# Substitutions in a minibinder designed against a FliH/HrpE domain protein

Target, a flagellar assembly protein FliH/type III secretion system HrpE domain-containing protein from Desulfitobacterium: MGKHLSVVHERSESLPREDEFPRLEGEEKWEPSTVAVDEAEDEKAKEIIAEAEAIRAQAQIELEKAREEAAEILEKVRVEGEAAALKLREEVSHQAYEEGYARGLAQGLQEGTAQGEREAERMKAEARDILALAQRAAHEEWSKVDETLLRLALKVAERILRVRILEHPEQLLQRIRALSLLPEEREGWKLHVSTADYRWLSQCSDEINIPLLEDQTLTSGDCFLECTEGIFDARVEVQLERCEQLLREELRHDRLE

Starting binder, 63 residues: MRVLSSDGIALYLNIEAVYEKDNKLEIILKTGRILIAEIEEDDGETYLYLDRSGKRYRFRVER

Predicted starting complex, target first:
């Protein structure tokens, strides 16, 4: 909205300066006037002055009209210029708003998308870490379950072996015979057997050529042979150690790990 | 040294010294006797073979 100033048409009217032609002092040349010539020349002089004044009056009317027309043109140009400026201001303002809005929207969308992508990648990385921890924890718990099951299986195997030993005591005699074949030197050898087995093995002395020694630390079915080469151990716990080795190999092989 | 057979017999030898030579162990017992045992590596395990009374015994070496 442009300021509209009412231009006051200030005319500085100064009286026309008519330069008086200075005359030298005391040198006024006065010529007598002639009356007869004066009347005819006076009448023509009045006509010339009157025509000159008419021309001047018409010229002033034309000058004033031209000034009015110029003022109207200036006012029209001023009004038109203010209207054009206002229209241009509105157009530029609207365009600047639209450009600012579009730029802000595009920037906000780009920044929001980039932030969302970064957050998504961080969450994925955390989820992978949690999954890896859970997988390790599950593997450790499965390993503990395997040990518990193995120990239970060995306990069951021991019970079955102990029952078989009681039902078939003659199998101990076969194990003693197998042991008797292992040492190459038989001097000073002794077969340790349980208290329960000592009683009936003593009655079978014809089948056993090894001095028997009663050993209170042994259970029925256990025996070990002591000789100069060392100890040949055929106790039930040694058989279970072999079973444990086989079972551990099966568990290691059968697991995906 | 303790070795364990597949038949469930553990052998505890009274060992003075052990020497490895050409895939064989020379086991010197405290009695002065020398045992010759063949060794075999199978699937990360070490096995000994002893011949006794016409039979060949396989023992797994425990460490």
């Amino acid at each position: 909205m442009g300021k509209h100033l009412s231009v006051v048409h200030e005319r500085s009217e100064s009286l026309p300066r008519e330069d008086e032609f200075p005359r030298l002092e005391g040198e006024e040349k006065w010529e007598p006037s002639t009356v007869a010539v004066d009347e005819a020349e006076d009448e023509k002089a009045k006509e010339i002055i009157a025509e000159a004044e008419a021309i001047r009056a018409q010229a002033q009317i034309e000058l004033e009209k031209a000034r009015e027309e110029a003022a109207e043109i200036l006012e029209k140009v001023r009004v038109e210029g203010e209207a054009a400026a206002l229209k241009l201001r509105e157009e530029v303002s609207h365009q600047a708003y639209e450009e600012g809005y579009a730029r802000g929207l595009a920037q906000g969308l780009q920044e929001g998308t980039a932030q969302g992508e970064r957050e998504a990648e961080r969450m994925k990385a955390e989820a992978r870490d949690i999954l890896a921890l859970a997988q390790r924890a599950a593997h450790e718990e499965w390993s503990k379950v395997d040990e518990t099951l193995l120990r239970l299986a060995l306990k069951v195997a021991e019970r079955i072996l102990r029952v078989r030993i009681l039902e078939h005591p003659e199998q101990l005699l076969q194990r003693i015979r197998a042991l008797s074949l292992l040492p190459e030197e038989r001097e000073g050898w002794k077969l340790h057997v349980s208290t329960a087995d000592y009683r009936w093995l003593s009655q079978c002395s014809d089948e056993i050529n090894i001095p028997l020694l009663e050993d209170q630390t042994l259970t029925s079915g256990d025996c070990f042979l002591e000789c100069t080469e060392g100890i040949f151990d055929a106790r039930v716990e040694v058989q279970l150690e072999r079973c444990e080795q086989l079972l551990r190999e099966e568990l290691r092989h059968d697991r995906l790990e | 040294m303790r070795v364990l057979s597949s038949d469930g017999i553990a052998l505890y030898l009274n060992i003075e010294a052990v020497y490895e030579k050409d895939n064989k162990l020379e086991i010197i017992l405290k009695t002065g006797r020398i045992l010759i045992a063949e060794i075999e590596e199978d699937d990360g395990e070490t096995y000994l073979y002893l011949d006794r009374s016409g039979k060949r015994y396989r023992f797994r070496v425990e460490r």

The site comprised a target strand (I231 to D233), the loop preceding it (C227 to G230), a helix and loop spanning R175 to E185, and a helical face from V238 to E249. All residues numbered 175 or higher belong to the target.

In the starting model, binder strand 2 paired with the target strand through backbone hydrogen bonds from A10 to D233 and from Y12 to I231. Binder I9, L11 and Y57 lay against a hydrophobic patch formed by L179, L182 and F232. On the flanks, binder R2 formed a salt bridge with E241, while R33 and R52 engaged the acidic loops.

All structures, and all judgments of whether binding rose, fell or held, came from computation rather than experiment. Each variant was built on and compared with the baseline, the best design up to that point.

## 1. S6D

With S6D, the binder was predicted to bind the target more tightly. The loop serine had only grazed target R242, whereas aspartate rested against it and formed a salt bridge. Binder D7 also gained a backbone hydrogen bond to R175. The new charge pair probably outweighed the approach of binder R58 to the like-charged R242 and the loss of the E62 hydrogen bond to Q245. S6D entered the baseline.

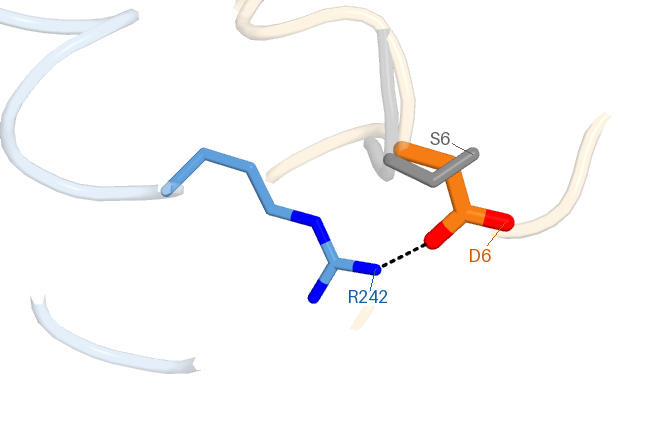
S6D beside target R242, with the old side chain in gray, the new one in orange and target residues in blue. Throughout, dashed lines are the polar contacts of just the one model drawn; the description keeps to bonds found in a majority of the models.

## 2. L11I

For L11I, computed binding was essentially unchanged. Isoleucine, like leucine, lay against target F232 from strand 2, suggesting that this contact tolerated a differently branched hydrophobic side chain. The baseline kept L11.

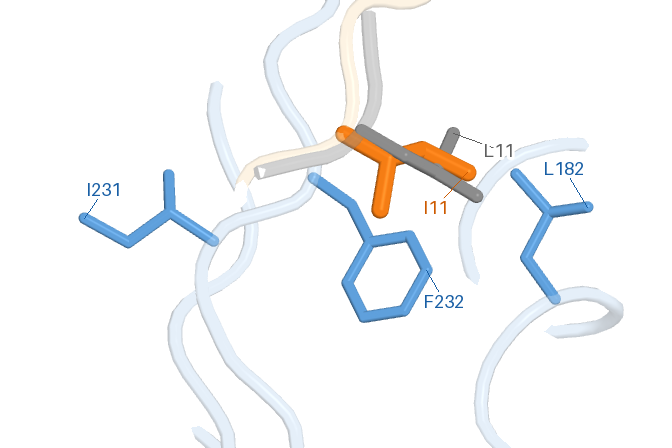
L11I with target L182, I231 and F232.

## 3. D6Y+R33H

Under D6Y+R33H, predicted affinity declined. Tyrosine gave up the salt bridge to target R242 and made only marginal contact. On strand 5, histidine hydrogen-bonded to E185 but lacked the arginine's salt bridges to E184 and E185. Both substitutions removed complementary charge, so either could have caused the decline. Neither was retained.

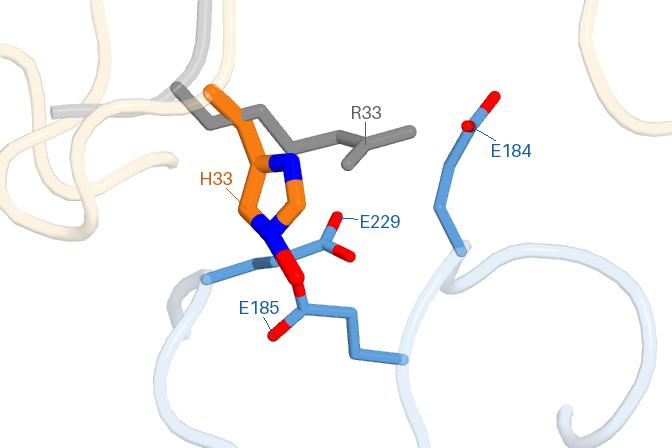
R33H with target E184, E185 and E229.

## 4. E26I+R60Q+E62T

With E26I+R60Q+E62T, the binder was expected to hold the target more firmly. Position 26, on strand 4, made no steady target contact before or after. On strand 7, R60 had lain against Q245, and E62 had sat close to the like-charged E241. Their neutral replacements only brushed this helix, while binder L13 gained contact with F232. Relief of repulsion near E241 was a plausible contributor, although no substitution was tested alone. All three were carried forward.

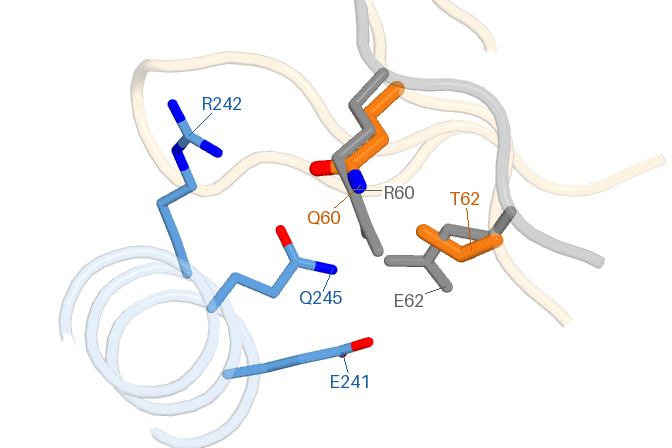
R60Q and E62T with target E241, R242 and Q245.

## 5. V3L+D42E

For V3L+D42E, predicted binding improved on the baseline. Neither position 3 (strand 1) nor position 42 (strand 5) touched the target consistently with the old or new side chain, so the contacts did not explain the gain. Both substitutions were adopted.

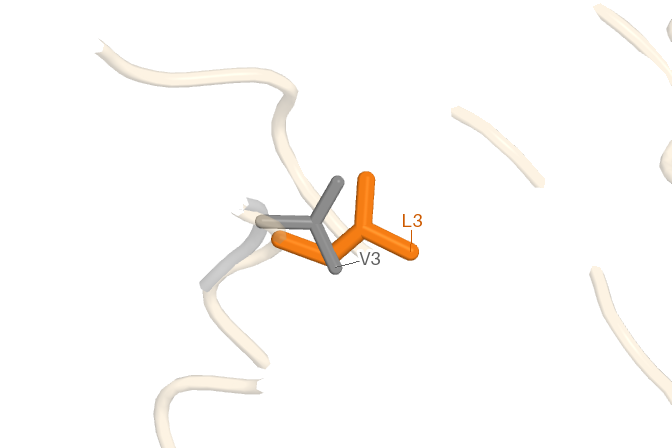
V3L, with no target residue close enough to be drawn.

## 6. L11M+K24I+S53N

Under L11M+K24I+S53N, modelled affinity stayed about level. Methionine preserved the contact with target F232, although binder L13 lost its own, and position 24 on strand 4 remained outside the interface. In the loop, S53 had hydrogen-bonded to the L181 backbone. Asparagine kept that bond and also reached the P183 backbone and E184. The added polar contacts brought no evident net benefit, and the baseline was kept.

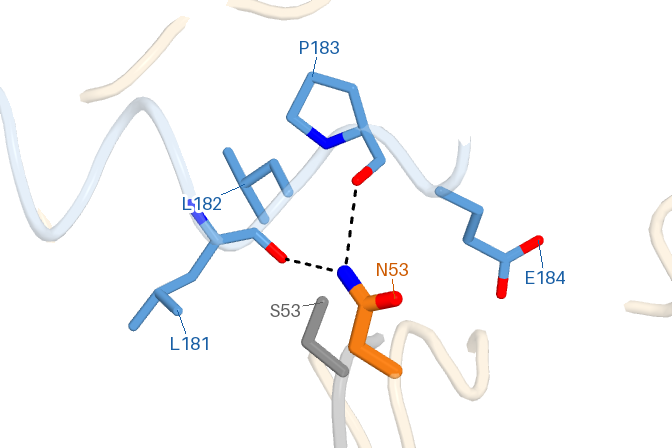
S53N with target L181, L182, P183 and E184.

## 7. S53N

With S53N alone, the binder was predicted to bind about as tightly as before. Asparagine again hydrogen-bonded to the target backbone at L181 and P183, and it leaned on E184 rather than L181. Extra hydrogen bonds may only have repaid the cost of displacing water from these polar groups. Serine was retained.

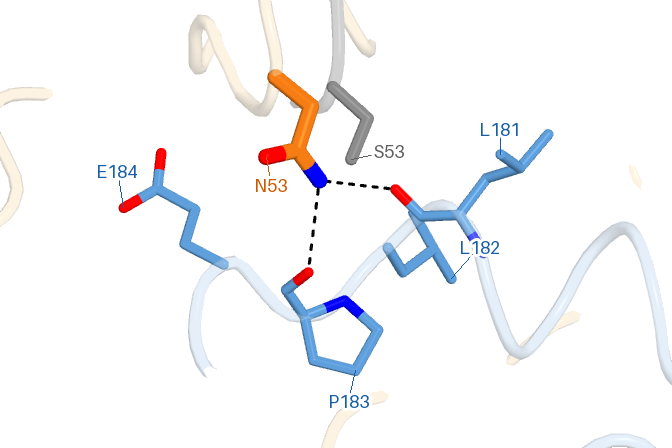
S53N as a single substitution, with target L181 through E184.

## 8. D6Q+A10Y+Y57F

For D6Q+A10Y+Y57F, computed binding was much weaker. Glutamine lost the salt bridge to target R242 and found no steady partner. Y10 maintained the backbone pairing with D233 and the V238 contact but extended to E241, which binder L4 no longer touched. F57 met L182 as tyrosine had. The missing charge pair and possible crowding by Y10 were the likeliest causes, but their effects could not be separated. The variant was discarded.

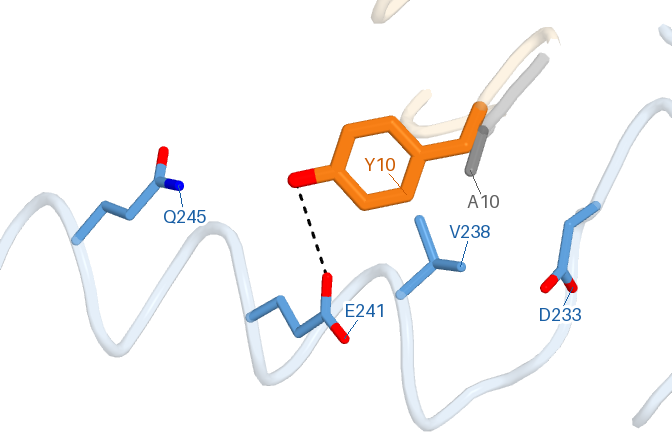
A10Y with target D233, V238, E241 and Q245.

## 9. L11A+I34T+K55I

Under L11A+I34T+K55I, predicted affinity rose. Alanine still contacted target F232, so a large side chain seemed unnecessary at position 11. Position 34, on strand 5, stayed clear of the target. On strand 7, K55 had made no steady contact, and isoleucine just reached L181. These modest changes did not clearly account for the gain or single out a substitution. All three joined the baseline.

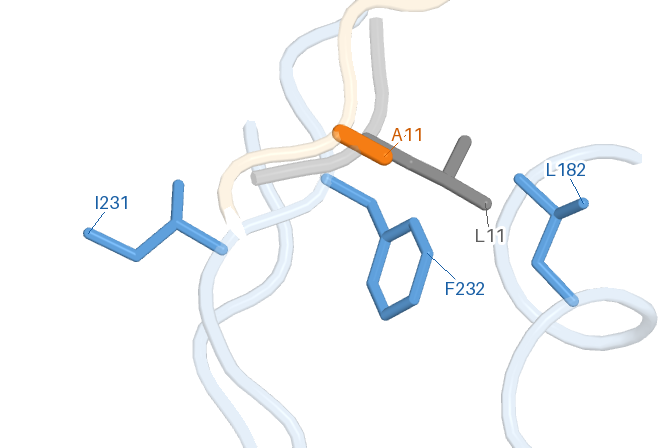
L11A with target L182, I231 and F232.

## 10. I9M+L29H

With I9M+L29H, the binder was expected to bind less tightly. I9 had nestled among target A178, L179, L182 and F232; methionine kept the helix contacts but exchanged F232 for A234. On strand 4, histidine lay against E229 as leucine had and added a hydrogen bond to its backbone. A poorer fit of flexible methionine or the cost of partly burying histidine might have been responsible. Both were rejected.

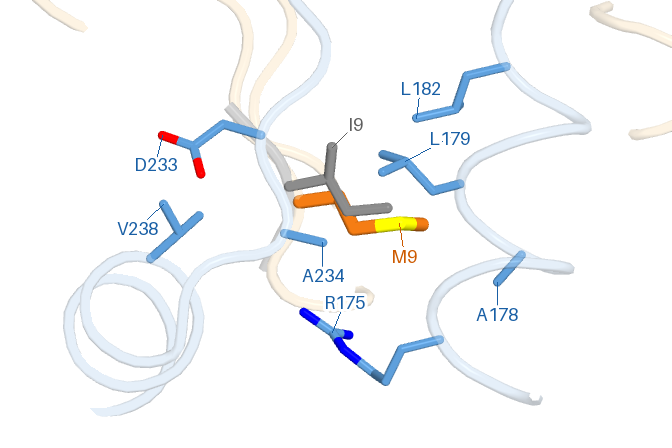
I9M with target residues including A178, L179, L182 and A234.

## 11. I9V

For I9V, predicted binding matched the baseline closely. The shorter valine no longer reached target A178 but still met L179, L182 and F232. A β-branched hydrophobic residue, well suited to a strand, thus appeared sufficient for this patch. The baseline kept I9.

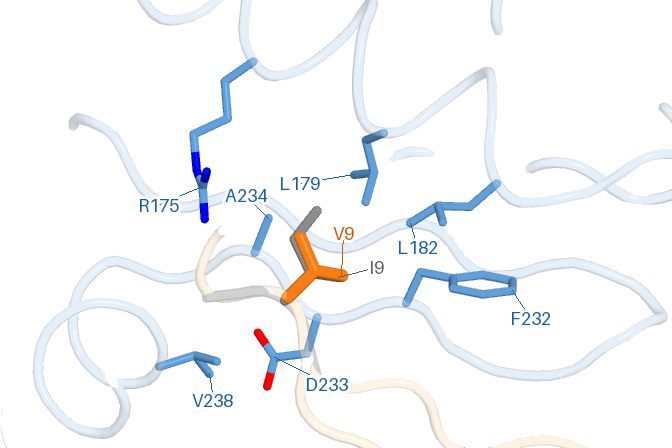
I9V with target residues including L179, L182 and F232.

## 12. I9Q+A11N+I55R

Under I9Q+A11N+I55R, modelled affinity fell sharply. Glutamine touched target L179 and A234 but lost A178, L182 and F232. Asparagine placed a polar amide against F232, and arginine gave up the faint L181 contact. Binder R33 also switched a salt bridge from E185 to E229. Polar groups facing the hydrophobic patch probably explained much of the loss, although the substitutions were not separated. None was kept.

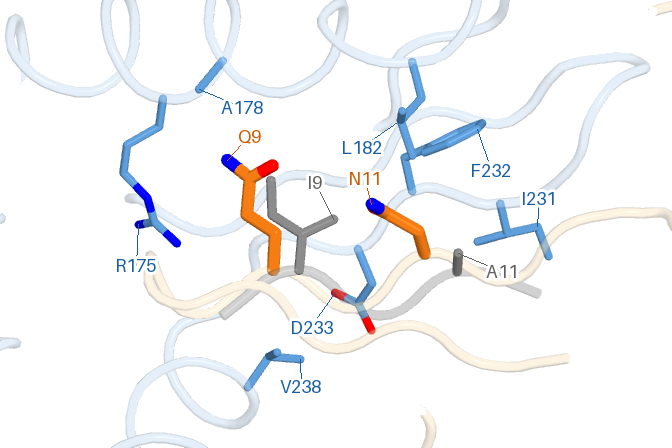
I9Q and A11N with target residues including A178, L182, I231 and F232.

## 13. S5Y

With S5Y, the binder was predicted to bind roughly as well as the baseline. The strand 1 serine had skimmed target R242, whereas tyrosine lay against L182. Meanwhile, binder I9 lost contact with F232, and R33 shifted from E185 toward L182 and E184. These gains and losses may have cancelled, and S5 was retained.

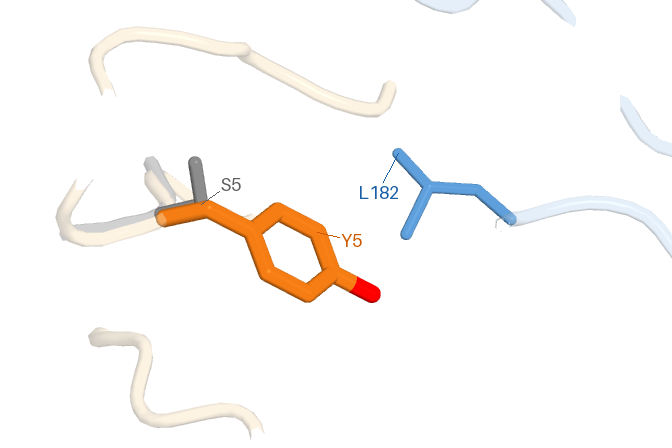
S5Y with target L182.

## 14. R52Q

For R52Q, computed binding showed no clear change. On strand 6, arginine had hydrogen-bonded to the target L182 backbone, touched E184 and formed a salt bridge with E229. Glutamine simply rested against L182. Binder R33 left E185 for E184 and E229, and T31 also reached E229, which may have compensated. The baseline kept R52.

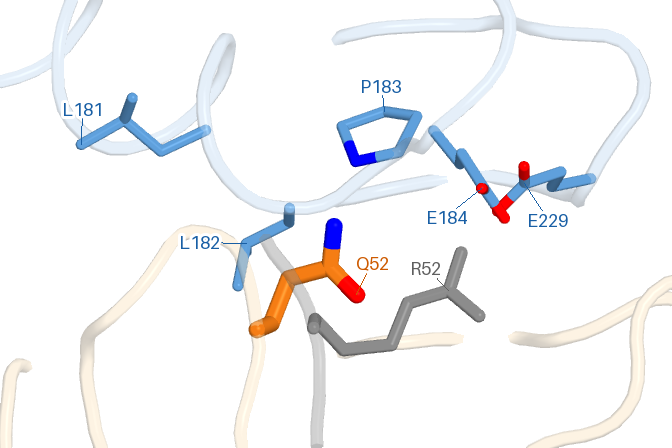
R52Q with target L181 through E184, and E229.

## 15. D6S+R52K+I55F

Under D6S+R52K+I55F, predicted affinity dropped. Returning to serine removed the salt bridge to target R242. Lysine preserved the hydrogen bond to the L182 backbone but paired with E184 instead of E229. Phenylalanine made no steady contact, and binder S53 lost its hydrogen bond to L181. Since S6D alone had helped and position 52 had tolerated glutamine, D6S was the leading suspect, though the others may have contributed. The variant was set aside.

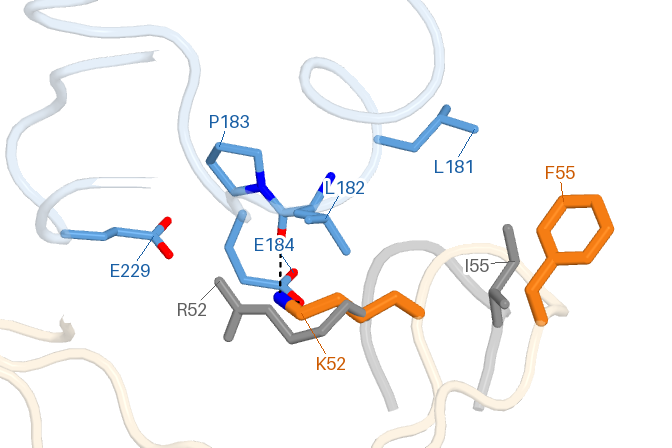
R52K and I55F with target L181 through E184, and E229.

## Final design and what the target favors

The best design was variant 9, which carried V3L+S6D+L11A+E26I+I34T+D42E+K55I+R60Q+E62T. It had a confidently modelled interface and was predicted to bind far better than the starting binder.

Final sequence: MRLLSDDGIAAYLNIEAVYEKDNKLIIILKTGRTLIAEIEEEDGETYLYLDRSGIRYRFQVTR

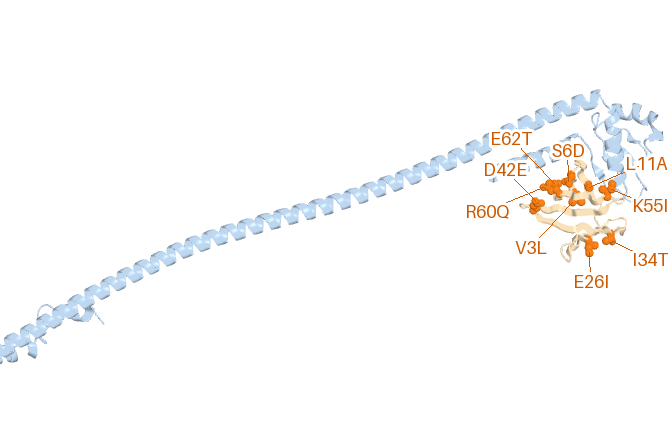
The final complex, with the target in pale blue, the binder in pale orange and side chains that differ from the start as orange spheres.

The predictions favored a binder that paired with the target strand through the backbones of A10 and Y12, continued by N14 at T228 and E229. Beside this pairing, the patch of L179, L182 and F232 was best met by isoleucine or valine at binder position 9, supported by L13 and Y57. Position 11 accepted nonpolar side chains from alanine to methionine.

Aspartate at position 6, opposite target R242, was the best-supported single gain, and every variant that replaced it was predicted to bind more weakly. The best design also kept R2 near E241 and R33 near E184 and E185, and had neutral residues at positions 60 and 62. The R52 salt bridge appeared dispensable, and extra hydrogen bonds at position 53 offered no computed advantage.

Besides the loss of D6, the predictions argued against polar residues at positions 9 and 11. More tentatively, they disfavored a bulky residue at 10, methionine at 9 and histidine at 29 or 33. All of these were tested only in combination with other substitutions.